Student: The target is a WYL domain-containing protein from Cohnella.

Target sequence: MNKIPGLDFENFIGRKVDLIYVDTRGKFSQRRVDLYAIRNGKARVFDFNKRGFRTLAIERILAIQAVKPVAVG

Starting nanobody, numbered sequentially along its chain: QVQLVETGGGLVQTGGSLRLSCKASGRTSSILVTGWFRQAPGKERDFVAKIDWSLGRTTYADSVKGRFTISRDNASNMVYLLMNNLKPEDTAVYYCAAFRILPGGDRRILDSDYWGQGTQVTVSS

Structure prediction before any mutation:
């Protein structure tokens, strides 16, 4: 896998994020996860809806954004 | 919503060049990443190239690296794909994509959420 410039995934480690992911069958999804680690081109996440840890290929993460806290004041 | 319209496809001979254009309109300020995907008959939609909105960094599929160049004009909300040294294997419908985080956390992605209608590129031998 070539190095993927552009997305600084390290900036999101320890944060809750929304991401766009394309699986190996070409299906797209938006997922809300906690990002725990980046290692060897993989992201270790906790998926709140699936209630489990997942390993995502960072090359398949098309977009990522930190989840903003609810603005209560 | 964001609307995407692709133009610039057509028929070209092996070794030829095309430039695809994509106009983004609507709520474009929410876009995080723009890019191009392609789908050949009977195959899955494949990644071609993307460019980050904020950092301008580009990423290419290995199969097109060195031949294709993605670029963006922020003032006009245009995304371009310059395709050089085209091969028959590049024949596909090319889709412009604009990725943004939609409300509601986890969600199913509909084609209309991120994609244009596509433009056909045909490379003859």

Tutor: All structures and binding effects here are computed predictions, not measurements.

Student: What happens with D52N, L102S and R107S in the nanobody?

Tutor: They are predicted to weaken binding. In CDR3, Leu102 and Arg107 hydrogen-bond to target Gln30 through their backbones, and Arg107 also packs against it; CDR2's Asp52 has no lasting contact. The mutant has no reliable placement, leaving the cause unclear. The starting design remains the running best.

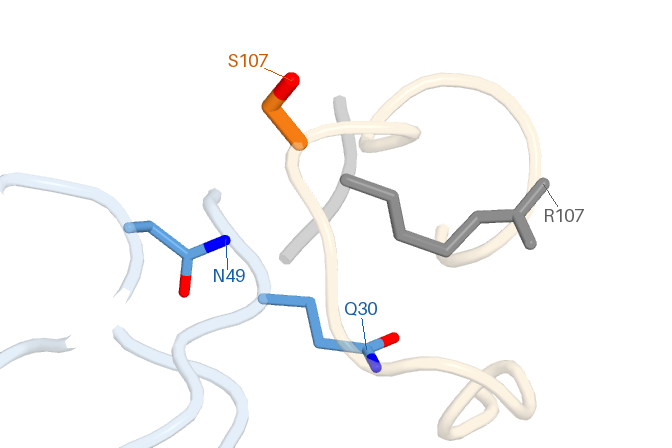
R107S near target Gln30 and Asn49, with the old side chain gray, the new orange and target residues blue. These views use one predicted model apiece and draw its polar contacts as dashes; a bond that most other predictions lack is treated as absent in the text.

Student: What about F99A, S112N and D113G in CDR3?

Tutor: These are predicted to strengthen binding. Ala99 keeps phenylalanine's packing on target Ile20 and Leu62 but loses Phe28. Where serine had no stable contact, Asn112 packs on target Ile20 and hydrogen-bonds to Gln30, while Gly113 grazes Phe28. The nanobody shifts, bringing its framework Phe37 onto target Val22. Smaller residues may let it settle differently, though the credit cannot be divided. All three mutations enter the running best.

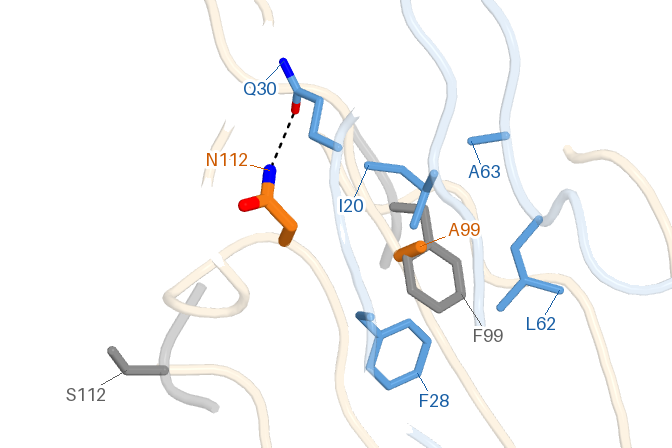
F99A and S112N near target Ile20, Phe28, Gln30 and Leu62.

Student: And K50L with L102D?

Tutor: Predicted binding weakens sharply, with no dependable pose. In the running best, CDR2's Lys50 hydrogen-bonds to the backbone of target Ile58 and Ile61. Leucine's side chain cannot do that, though the new charge at nanobody position 102 could also matter.

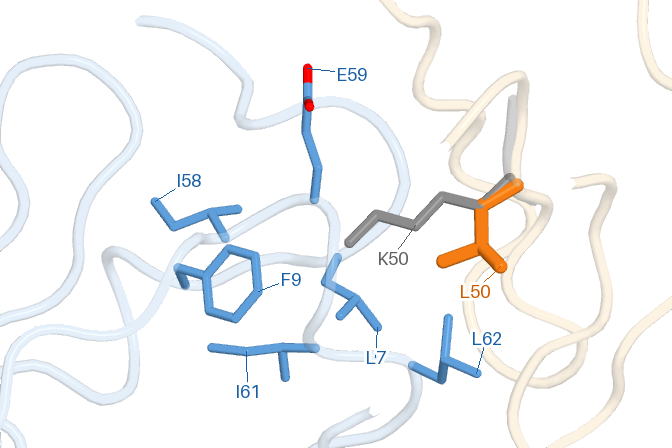
K50L laid onto the earlier pose, near target Ile58 and Ile61.

Student: How do K50M, D52Y and R100W fare?

Tutor: The design is predicted to weaken binding. Met50 only brushes target Ile4 and Leu62, without lysine's hydrogen bonds. Tyr52 improves on aspartate's faint contacts, packing on target Leu7 and hydrogen-bonding to the Leu62 backbone, while position 100 stays peripheral. The pose shifts and the nanobody's Phe37 leaves target Val22, so the gains apparently fall short of the losses.

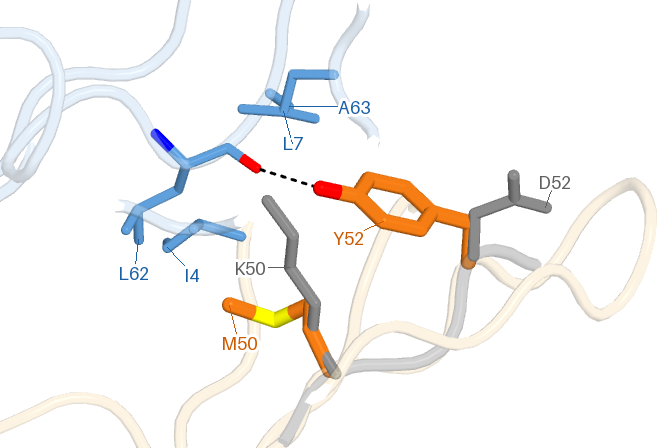
D52Y and K50M near target Ile4, Leu7 and Leu62, with the old binder laid onto the new pose.

Student: What do T59A, A97V and Y114T do?

Tutor: They leave predicted binding about unchanged. Val97 packs on target Phe28 and Leu62, which alanine hardly reached, but Ala59 gives up threonine's contact with Pro5. Position 114 skims target Phe28 either way. Gains and losses may cancel, and the running best stays.

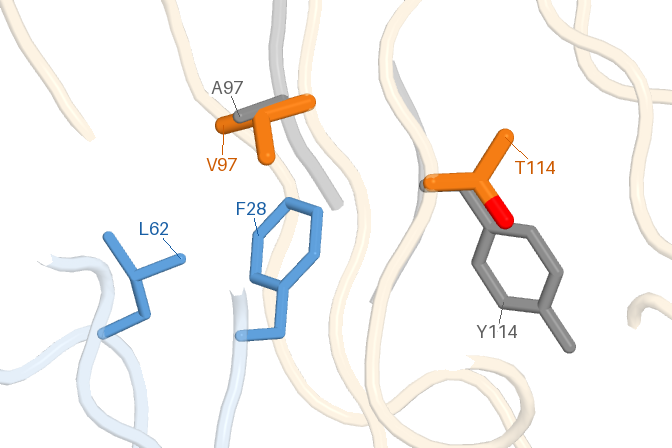
A97V and Y114T near target Phe28 and Leu62.

Student: Suppose we take L32I, G104L and Y114I?

Tutor: Predicted binding is much the same, so none is kept. In CDR1, Ile32 packs on target Ala63 as leucine did, a conservative exchange. Leu104 loses glycine's faint contact with target Arg32, and Ile114, like tyrosine, only grazes Phe28.

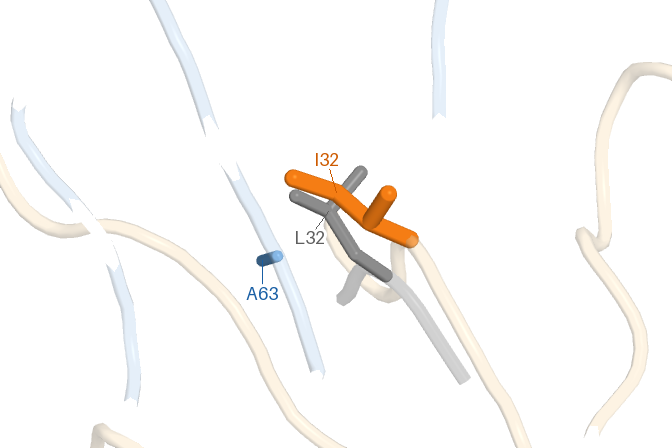
L32I beside target Ala63.

Student: How about K50I, I109L and N112Q?

Tutor: They are predicted to weaken binding greatly, and the complex has no trustworthy arrangement. Isoleucine cannot supply Lys50's hydrogen bonds. The other mutations alter Ile109, which lies along target Lys27 to Ser29, and lengthen Asn112, which bonds to target Gln30. Any of these could contribute.

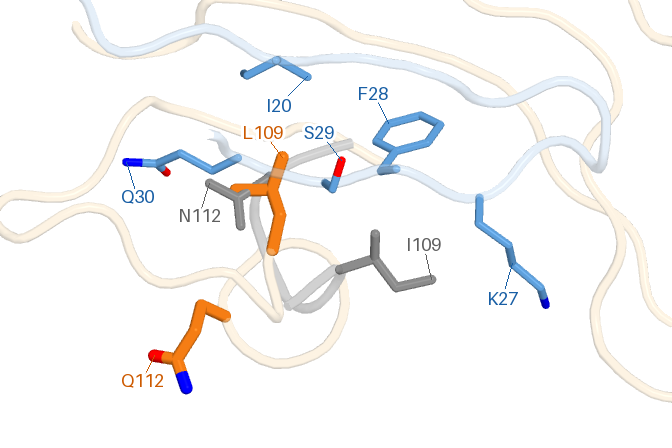
I109L and N112Q near target Ile20 and Lys27 through Gln30.

Student: What comes of R57Y, L102Y and G104W?

Tutor: There is little predicted change, and the running best holds. Tyr57 packs on target Asp8, which arginine only brushed. Tyr102 retains the bond to target Gln30, understandably, since it comes from the backbone. Trp104 finds no steady partner despite its size.

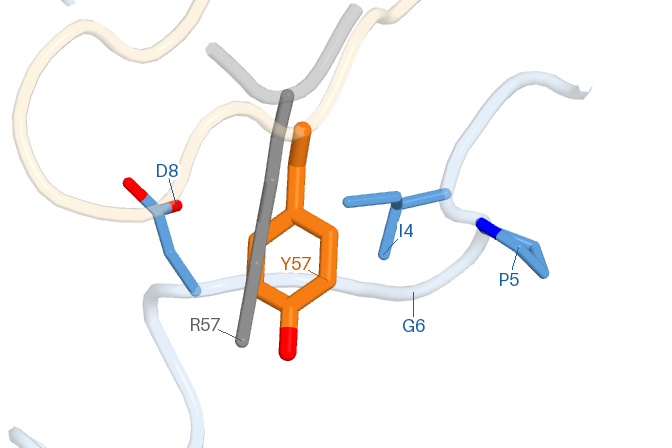
R57Y near target Gly6 and Asp8.

Student: And I51Q with Y114N?

Tutor: The pair is predicted to weaken binding. Neither residue at position 51 holds a target contact, and position 114 still skims target Phe28, so direct contacts explain little. The nanobody's Asp106 loses hydrogen bonds, but that also happens in neutral designs. Polar glutamine might disturb the nanobody's own packing.

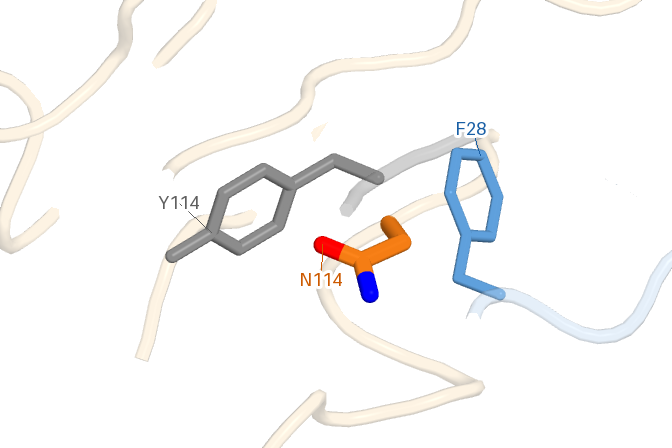
Y114N beside target Phe28.

Student: What is the effect of D106Y and G113E?

Tutor: Binding is predicted to weaken. Asp106 packs on target Arg31 and hydrogen-bonds to Asn49 and the Arg32 backbone, whereas tyrosine merely brushes Gln30. Glu113 loses glycine's light touch on target Phe28. Either the lost contacts or a stiffer, more crowded loop could be responsible.

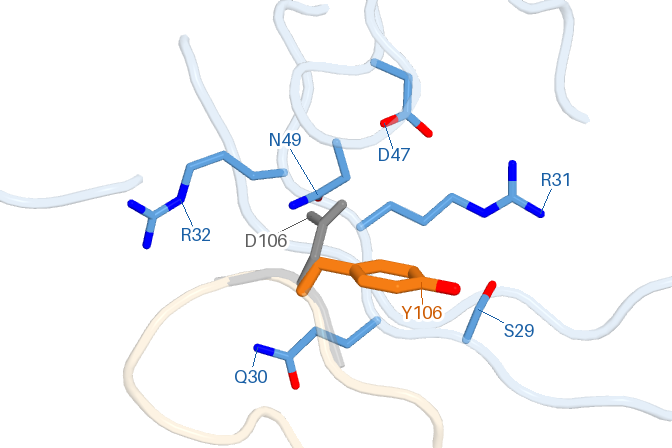
D106Y near target Gln30, Arg31, Arg32 and Asn49.

Student: What about K50Y, T59W and I101T?

Tutor: A large weakening is predicted, with no credible pose. Lys50 is replaced again, and bulky tryptophan takes over where Thr59 meets target Pro5. Ile101 covers target Asp18, Ile20 and Ala63 through Gln65, a patch that smaller, more polar threonine probably fills less well.

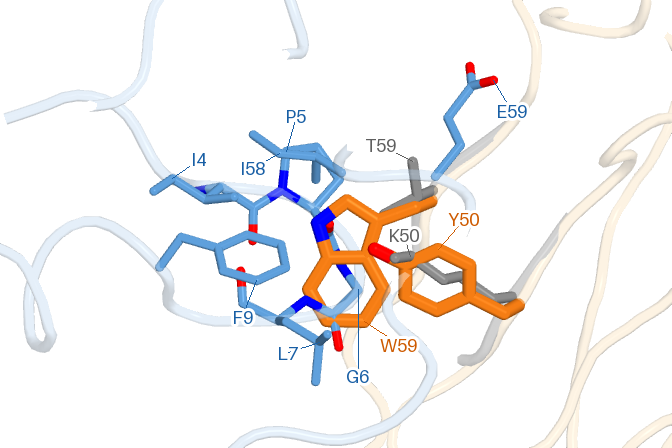
K50Y and T59W laid onto the earlier pose, near target Pro5, Phe9 and Ile58.

Student: How does the combination of K50L, R107Q and N112D do?

Tutor: It is predicted to weaken binding severely, and its placement is uncertain. Arg107 and Asn112 both engage target Gln30 in the running best, and aspartate lacks asparagine's hydrogen-bond donor. Losing Lys50 is a recurring suspect, though other mutations always accompany it.

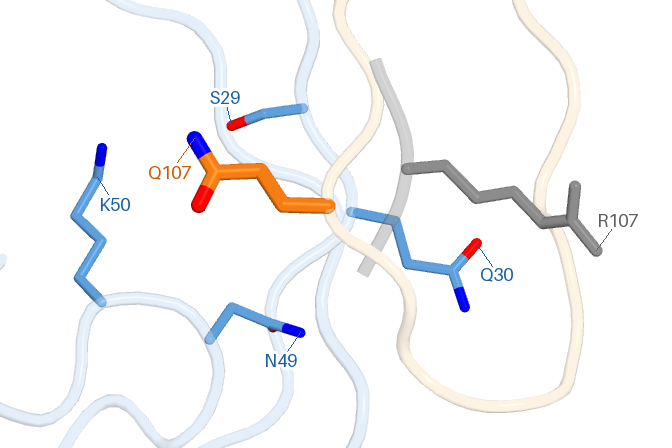
R107Q near target Ser29, Gln30 and Asn49.

Student: And R57S, I101F and G113E?

Tutor: Predicted binding becomes far weaker. Phe101 keeps isoleucine's contacts and adds target Leu19 and Gln30, while Ser57, like arginine, barely meets the target. Glu113 has no stable partner, and neighbouring Asn112 loses its hydrogen bond to target Gln30. Replacing glycine may disturb this part of CDR3.

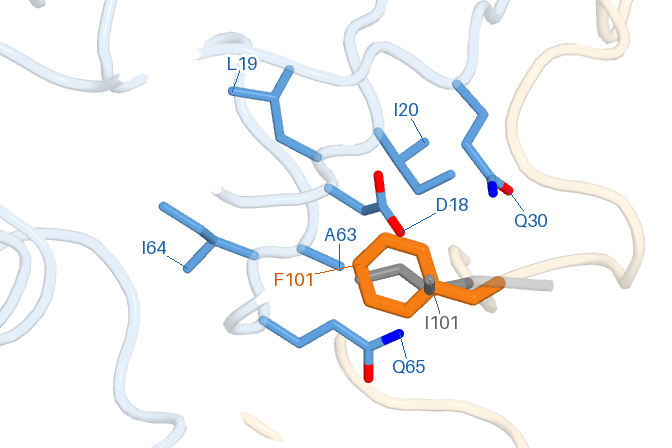
I101F near target Asp18, Leu19, Ile20, Gln30 and Gln65.

Student: What do R57S, R100E and R107S give?

Tutor: They make no appreciable difference to predicted binding and are not kept. Ser57 packs on target Gly6, and position 100 stays marginal despite the reversed charge. Ser107 loses arginine's packing and backbone bond with target Gln30, suggesting that those contacts are dispensable here.

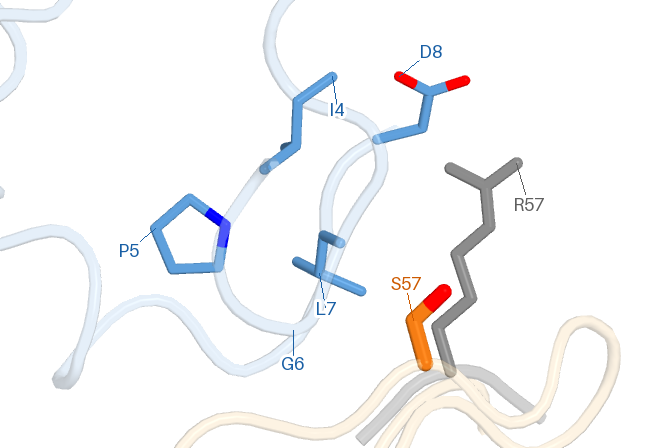
R57S near target Pro5, Gly6 and Asp8.

Student: What happens with K50E and G113Y?

Tutor: They are predicted to weaken binding markedly. The nanobody adopts a different pose, with Glu50 forming a salt bridge to target Arg54 and Tyr113 packing on Asp34, Phe46 and Phe53. Glutamate cannot donate hydrogen bonds to the target backbone as lysine did, which may help explain the move.

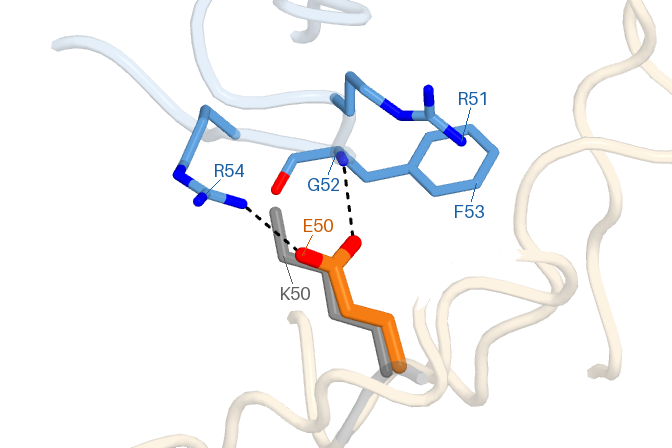
K50E near target Gly52, Phe53 and Arg54, with the old binder laid onto the new pose.

Student: How about R57S, I101F and D106N?

Tutor: This set is predicted to strengthen binding and becomes the running best. Phe101 again extends to target Leu19 and Gln30, and Asn112 gains a bond to the Gln30 backbone. Ser57 has no lasting contact. Asn106 gives up aspartate's hydrogen bonds but removes a negative charge near target Asp47.

The much poorer design with R57S and I101F had Glu113 and Asp106. The contrast therefore points to retaining Gly113, gaining Asn106, or both.

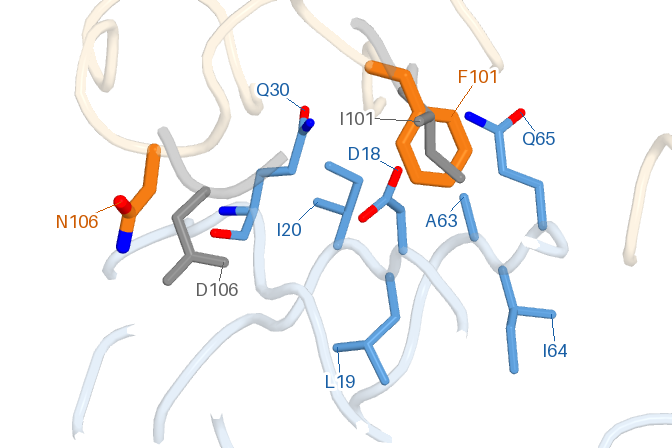
I101F and D106N, with target Asp18, Ile20, Gln30 and Gln65.

Student: And A97V with R107S?

Tutor: Predicted binding strengthens, and both join the running best. Alanine packs on target Phe28, while branched, hydrophobic valine also reaches Leu62. Arg107 has no steady contact by now, and neither does serine. Better filling is a plausible reason, but each mutation has appeared in a neutral design, so context seems to matter.

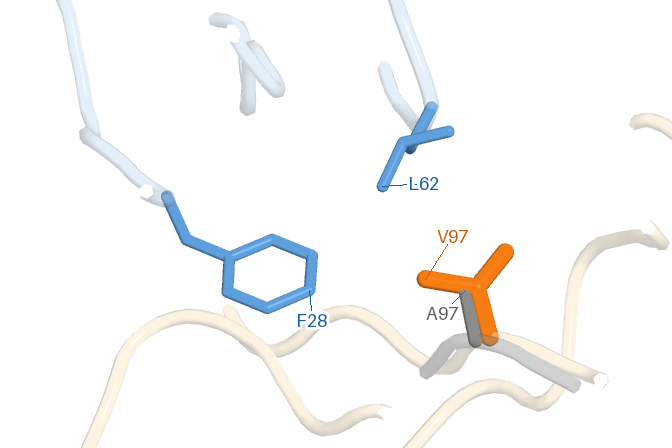
A97V near target Phe28 and Leu62.

Student: What about L102F and Y114V?

Tutor: These are predicted to weaken binding. Phe102 preserves the backbone bond to target Gln30, and Val114 grazes Phe28 as tyrosine did. Elsewhere, the nanobody's Ser57 trades a hydrogen bond with target Asp8, present in the running best, for one with the Gly6 backbone. The mutated residues' own contacts do not explain the decline.

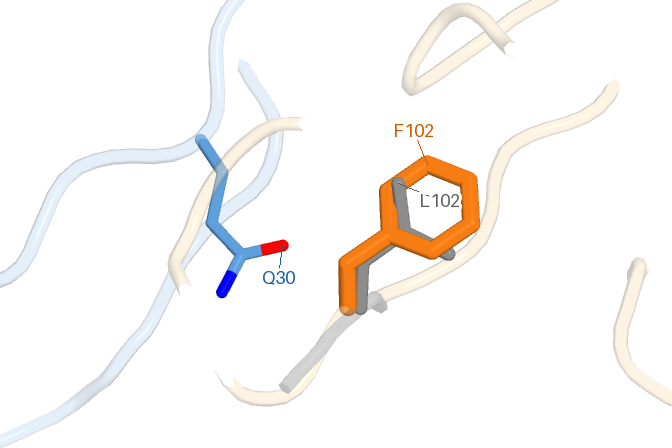
L102F beside target Gln30.

Student: How do L32S, T59S and I109G turn out?

Tutor: Weaker binding is predicted. None of these positions now has a steady target contact, before or after mutation. The nanobody's Asp52 and Ser57 nevertheless lose interactions with target Asp8, so the smaller side chains may support the loops less well.

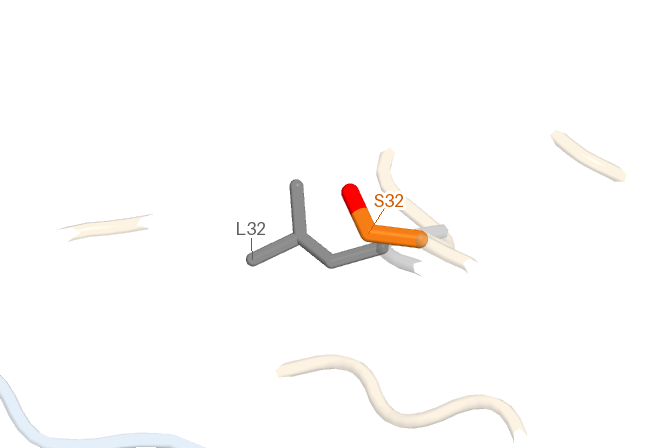
L32S, with no target residue close enough to be drawn.

Student: Which design is best overall?

Tutor: The one carrying R57S, A97V, F99A, I101F, D106N, R107S, S112N and D113G. It is predicted to bind far more strongly than the start, with moderate confidence in its interface.

Final sequence: QVQLVETGGGLVQTGGSLRLSCKASGRTSSILVTGWFRQAPGKERDFVAKIDWSLGSTTYADSVKGRFTISRDNASNMVYLLMNNLKPEDTAVYYCVAARFLPGGNSRILDNGYWGQGTQVTVSS

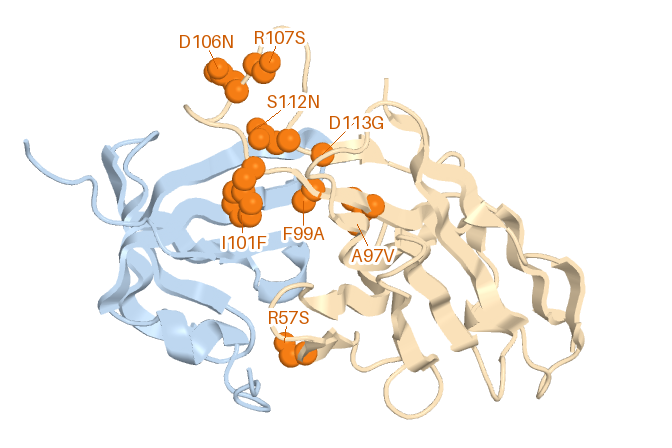
The whole final complex, with the target pale blue, the binder pale orange and side chains that differ from the start as orange spheres.

Student: What does this target want from a binder?

Tutor: The predictions favor hydrophobic cover for the target's strands, with well-placed hydrogen bonds around it. The nanobody's Val97, Phe37 and Trp115 together cover target Val22, Phe28 and Leu62. Small Ala99 meets target Ile20, and aromatic Phe101 spreads from Asp18 to Gln65.

For polar contacts, they favor lysine at nanobody position 50, donating to the backbone of target Ile58 and Ile61. Asn112 and the Leu102 backbone hold target Gln30, and Ser57 bonds to Asp8. Glycine at nanobody position 113 and neutral asparagine at 106 accompany the best results.

They argue against replacing Lys50, putting glutamate or tyrosine at 113, or assuming that residues without target contacts are free to change. Since every design combines mutations, these single-position preferences remain inferences.